Engineer: The target is a rhodanese domain-containing protein from Pancrustacea: MGDETTPEIEYEALAAGVKDGSLIVIDVRNPEEIASQGRIPGSINIPLPEVPDVFKNLSDEEFASRFGFNKKSSKPLVFSCRSGRRAEAAIDNLLPFGLPNNYLLYRGSWSDWVEKGGEVEQA

The starting nanobody, numbered sequentially, is: EVQLVESGGGLVQPGGSLRLSCVGSGRTSDMFFMGWYRQAPGQEPEFLARIFRNGFIEYADSVKGRFTISRDLAKSTVYLQMDYLKPEDTAVYYCNAFVISSAKEAWGQGTQVTVSS

Analyst: All structures and binding effects here come from computation rather than measurement.

Engineer: What do R53K and F56I do in the nanobody's CDR2? Arg53 lies against the target's Asp3 and Pro7, forming a salt bridge with Asp3, while Phe56 grazes its Asn101.

Analyst: This candidate is predicted to bind more weakly. Lys53 keeps both neighbors but loses the salt bridge, a possible cause, though Ile56 could also contribute. The starting design remains the parent sequence.

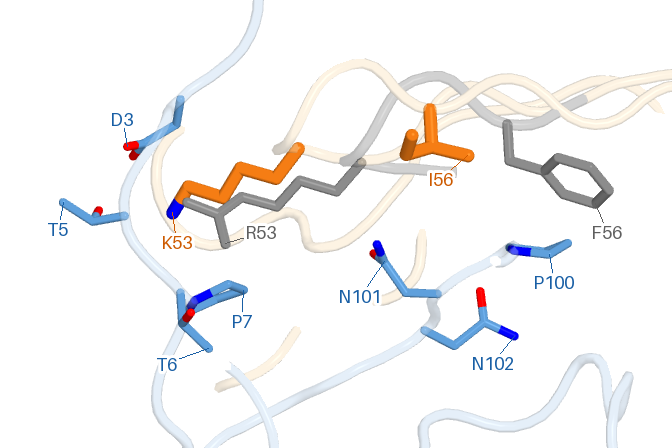
R53K and F56I near target Asp3, Pro7 and Asn101, with old side chains gray, new ones orange and target residues blue. Throughout, dashed lines are the polar contacts of just the one model drawn; the text goes by what most predictions agree on, which may be fewer bonds.

Engineer: What about N54H, plus F98I and S101G in CDR3? Asn54 hydrogen-bonds to the target's Asn101 backbone, Phe98 rests on its Ser22 and Pro76, and Ser101 brushes its Ala13.

Analyst: Together they are predicted to bind far more weakly. No reliable pose emerges, and the three effects cannot be separated.

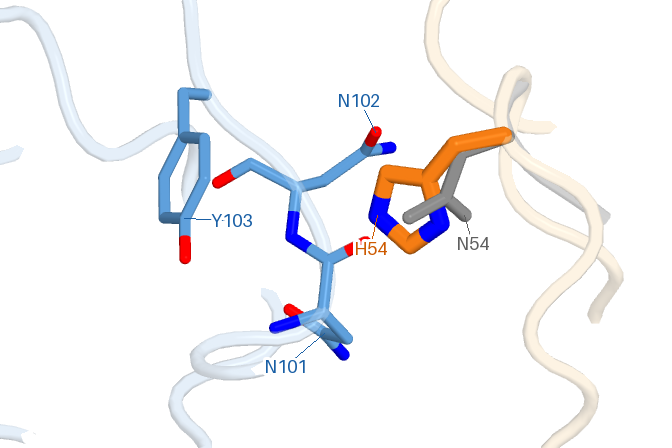
N54H, overlaid on the parent's pose, beside target Asn101 and Asn102.

Engineer: And F98Y alone, changing the ring against target Ser22 and Pro76?

Analyst: It is predicted to bind much more weakly, with no dependable placement. Tyrosine adds only a hydroxyl, so this spot may poorly accommodate a polar group at the ring's tip.

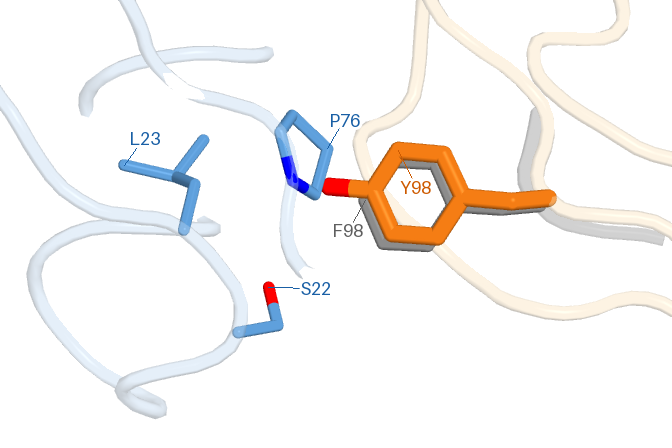
F98Y beside target Ser22, Leu23 and Pro76.

Engineer: Take R50S, F56A and I100R. Arg50 contacts the target's Ser74, Phe56 skims its Asn101, and Ile100 sits against its Ile9 and Leu104.

Analyst: The candidate is predicted to bind far more weakly, and its pose is uncertain. Putting a charge against those hydrophobic residues is plausibly costly, but I100R is not isolated.

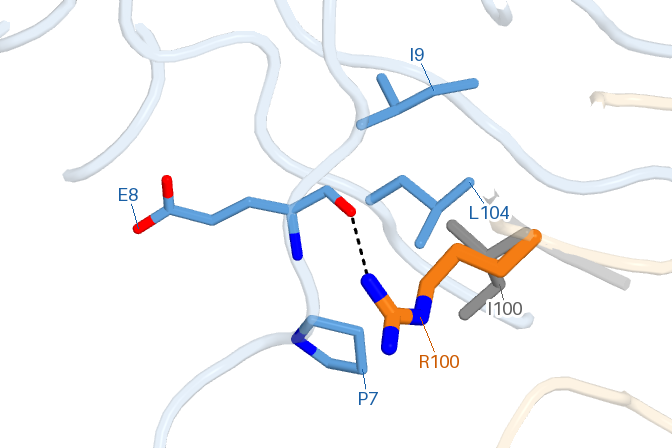
I100R near target Ile9 and Leu104.

Engineer: How do F98V and A103M fare? Phe98 meets target Ser22 and Pro76. Ala103, also in CDR3, touches the target's helical Ala13, and its backbone hydrogen-bonds to Ser22.

Analyst: This pair is expected to bind much more weakly, without a trustworthy pose. Valine may offer too little surface, or methionine may crowd the helix.

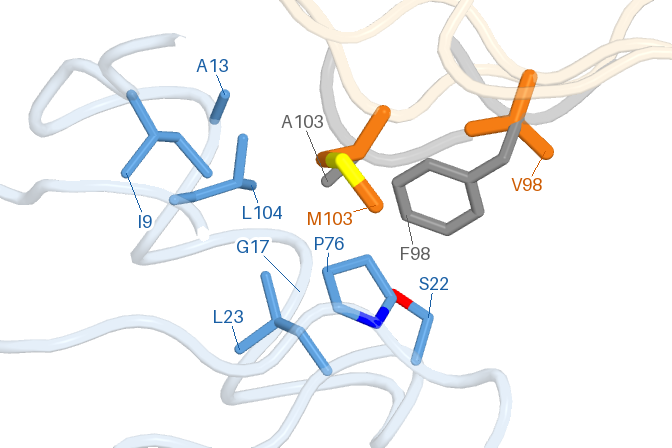
A103M and F98V near target Ala13, Ser22 and Pro76.

Engineer: What about S29A, F52I and F98M? Ser29 in CDR1 has no lasting contact, Phe52 lies on target Ser74 and Asn102, and Phe98 on Ser22 and Pro76.

Analyst: It too is predicted to bind far more weakly, with no clear binding position. Losing two flat rings could explain that, though no single mutation can be blamed.

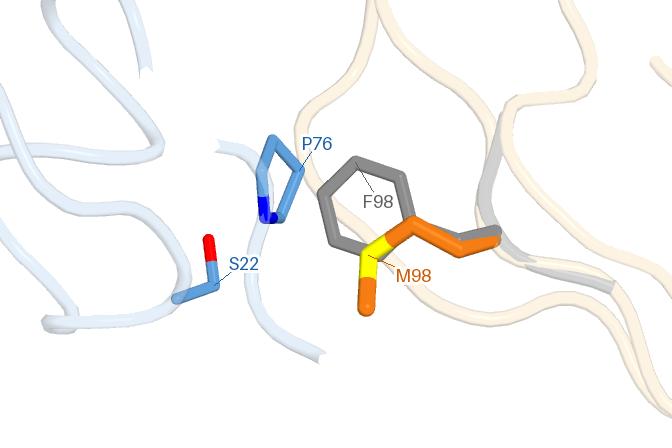
F98M, overlaid on the parent's pose, beside target Ser22 and Pro76.

Engineer: Suppose N54L accompanies F98Y, changing the hydrogen-bond partner of target Asn101 and the ring on Pro76.

Analyst: The model has it binding much more weakly, its placement unresolved. F98Y does that alone, so we learn little about Leu54.

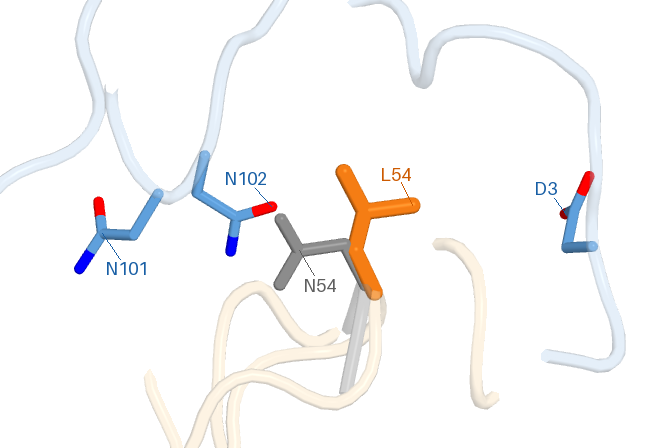
N54L, overlaid on the parent's pose, near target Asn101 and Asn102.

Engineer: Consider F32L and F33Y in CDR1, with A103M. Phe32 contacts the target's Pro76, Asn102 and Leu104, Phe33 grazes its Ser74, and Ala103 meets its Ala13 and Ser22.

Analyst: These are predicted to bind far more weakly, and no convincing pose forms. Leucine may not cover the ring's broad footprint, although either other mutation could be responsible.

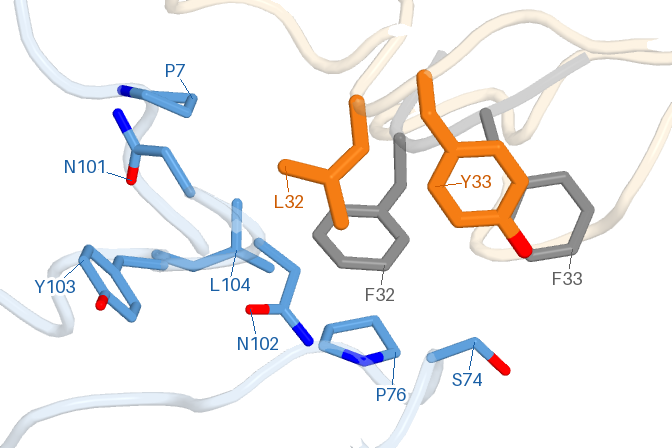
F32L and F33Y near target Ser74, Pro76, Asn102 and Leu104.

Engineer: What does F98Q do to the contact with target Ser22 and Pro76?

Analyst: That candidate is predicted to bind much more weakly and lacks a reliable pose. A flexible, polar amide is probably a poor substitute for an aromatic face against proline.

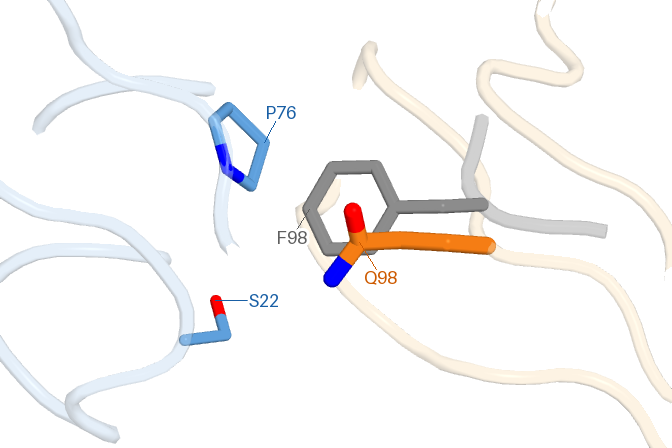
F98Q beside target Ser22 and Pro76.

Engineer: And R50N with S101M? Arg50 leans on target Ser74, and the nanobody's Ser101 just reaches target Ala13.

Analyst: They are computed to bind far more weakly, with an uncertain pose. These modest contacts do not explain so large a drop.

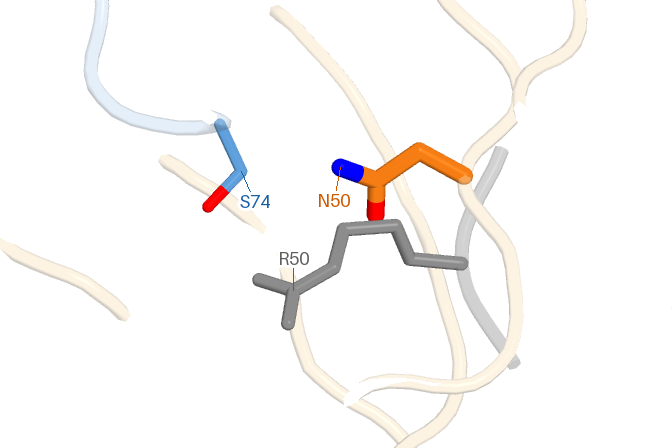
R50N beside target Ser74.

Engineer: How about F98W and I100N? Phe98 covers target Ser22 and Pro76, and Ile100 covers Ile9 and Leu104.

Analyst: This combination is predicted to bind much more weakly, again without a dependable pose. Asparagine may suit the hydrophobic patch poorly, and tryptophan's own effect is unresolved.

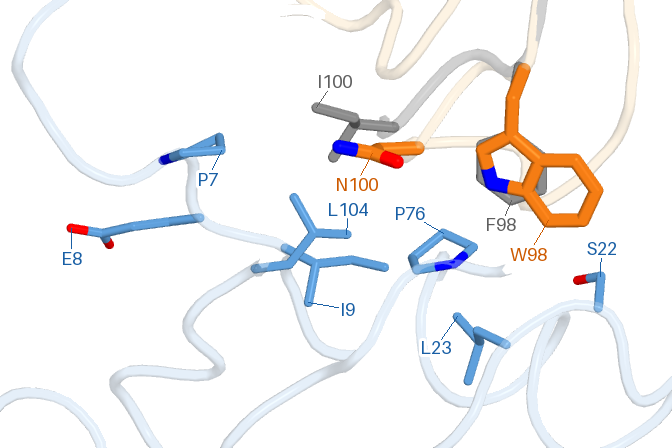
I100N and F98W, overlaid on the parent's pose, near target Ile9, Pro76 and Leu104.

Engineer: What of M34T, F52I and I57L? Only Phe52 steadily touches the target, at Ser74 and Asn102.

Analyst: The candidate is predicted to bind far more weakly. Ile52 keeps Asn102 but loses Ser74, and Ile100 gains target Pro7. The missing ring may matter, or the other mutations may disturb the nanobody's loops.

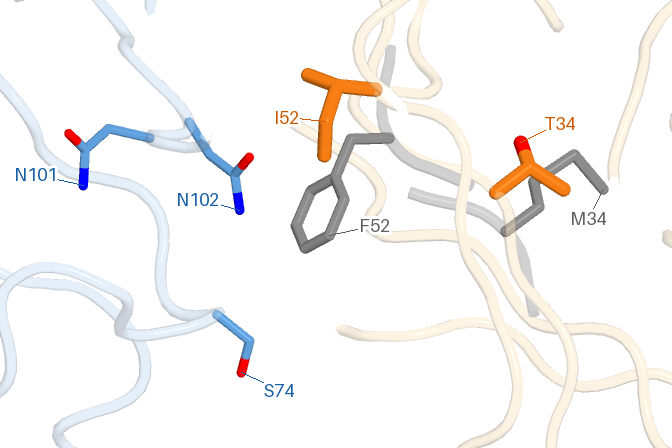
F52I and M34T, with target Ser74 and Asn102.

Engineer: Take F33S, R53F and E58L. Phe33 brushes target Ser74, Arg53 contacts Pro7 and salt-bridges to Asp3, and Glu58 skims Lys72 and Ser74.

Analyst: It is predicted to bind more weakly. Phe53 meets target Glu4 and Pro7, Leu58 settles on Lys72 and Ser74, and Ser33 loses contact. The added packing may not repay the lost salt bridge and Phe33 ring.

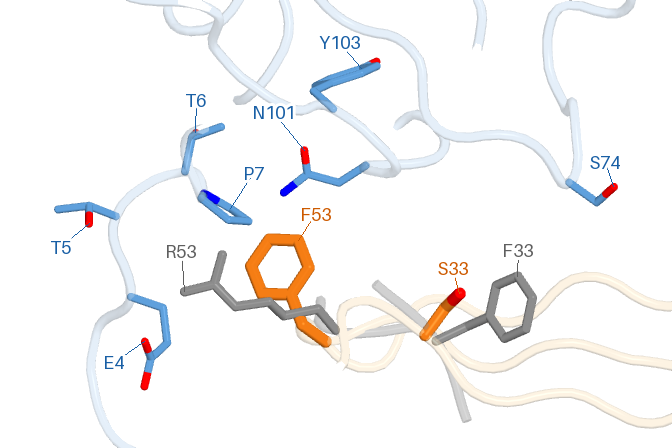
R53F and F33S near target Glu4, Pro7 and Ser74.

Engineer: What about R53W alone, replacing the arginine on target Asp3 and Pro7?

Analyst: This one is predicted to bind more tightly and becomes the parent sequence. Trp53 lies along the target's Glu4, Thr5, Thr6 and Pro7, while Phe32 gains target Tyr103 and Ile100 gains Pro7. The broad indole probably covers enough of this loop to outweigh the salt bridge.

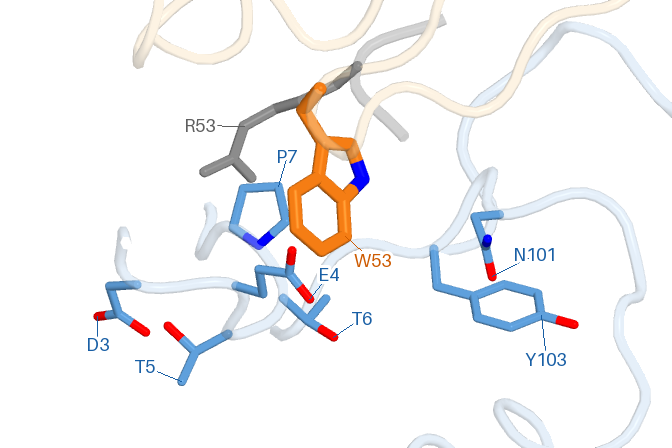
R53W beside target Glu4, Thr5, Thr6 and Pro7.

Engineer: On that parent, what do F56Y and E58K do? Phe56 grazes target Pro100 and Asn101, and Glu58 has no lasting contact.

Analyst: The pair is predicted to bind much more weakly, so neither is kept. Tyr56 rests on Asn101, and Lys58 makes no steady contact. The contacts leave the drop unexplained, though the charge reversal might be unfavorable near target Lys72.

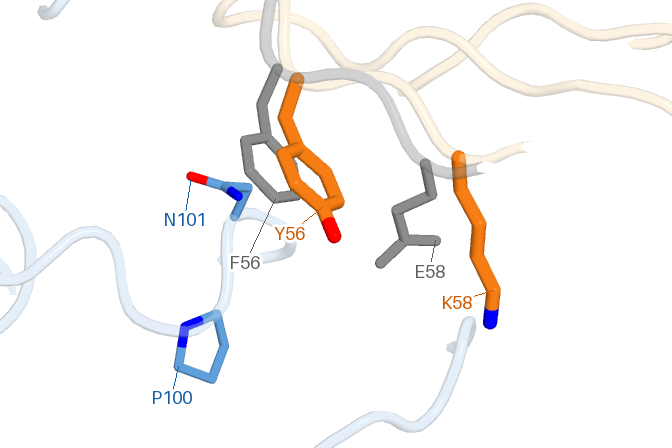
F56Y and E58K, with target Pro100 and Asn101.

Engineer: And I57T, F98W and E105Q? Phe98 now rests on target Pro76, while the other two have no stable contacts.

Analyst: This candidate is predicted to bind more tightly, and all three mutations enter the parent sequence. Trp98 reaches target Leu23 and Leu104 as well as Pro76, while Thr57 and Gln105 stay clear. Wider hydrophobic contact is a plausible reason, though not isolated. It also suggests that Asn100 was the trouble in the earlier F98W candidate, although the parent differs.

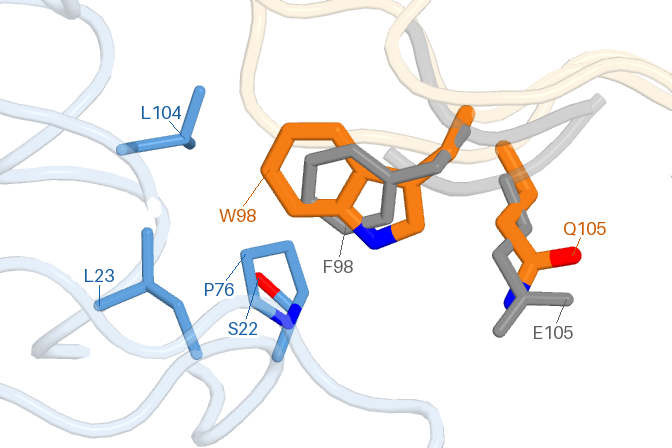
F98W and E105Q, with target Leu23, Pro76 and Leu104.

Engineer: What about F32Y and F52Y? Phe32 contacts the target's Pro7, Pro76, Asn102, Tyr103 and Leu104, and Phe52 its Asn102.

Analyst: Together they are predicted to bind more tightly, and both carry forward. Tyr32 keeps Pro76, Asn102 and Leu104 and hydrogen-bonds to the Asn102 backbone, while Tyr52 stays on Asn102. Trp53 and Asn54 gain hydrogen bonds to the backbone of target Tyr103 and Asn101 respectively, though Trp98 loses Leu104. These bonds may account for the gain, but neither tyrosine can be credited alone.

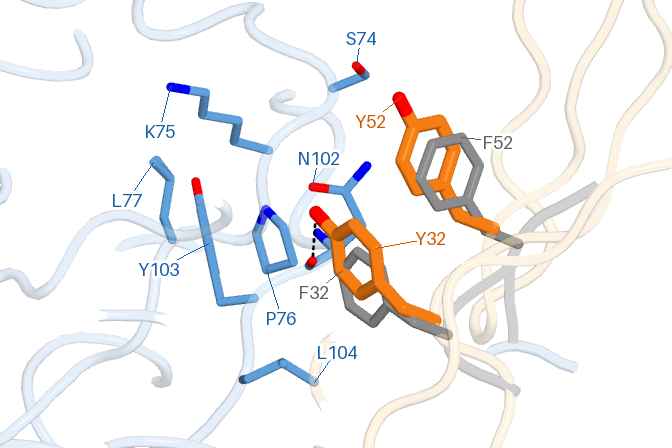
F32Y and F52Y near target Pro76, Asn102 and Leu104.

Engineer: Which design is best overall?

Analyst: That one, carrying F32Y, F52Y, R53W, I57T, F98W and E105Q. It is predicted to bind far more tightly than the start, with a confidently modelled interface: EVQLVESGGGLVQPGGSLRLSCVGSGRTSDMYFMGWYRQAPGQEPEFLARIYWNGFTEYADSVKGRFTISRDLAKSTVYLQMDYLKPEDTAVYYCNAWVISSAKQAWGQGTQVTVSS

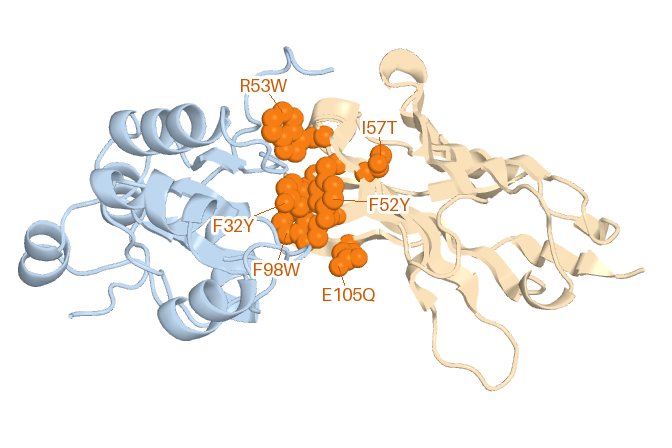
The final complex, with the target pale blue, the nanobody pale orange and side chains that differ from the start as orange spheres.

Engineer: So what does this target want from a binder?

Analyst: The predictions favor broad aromatic side chains supported by hydrogen bonds to the target's backbone. The nanobody's Trp53 covers target Glu4 through Pro7 and, with Tyr32 and Asn54, bonds to the backbone from Pro100 to Tyr103. Tyr52 and Phe56 flank that loop. In CDR3, the predictions favor tryptophan or phenylalanine at 98 against target Pro76, hydrophobic Ile100 against Pro7, Ile9 and Leu104, and small Ala103 beside Ala13.

The clearest things to avoid are tyrosine and glutamine at nanobody position 98. From combined mutations only, the predictions also disfavor aliphatic residues at 32, 52 or 98, polar or charged ones at 100, methionine at 103, and shortening Arg50.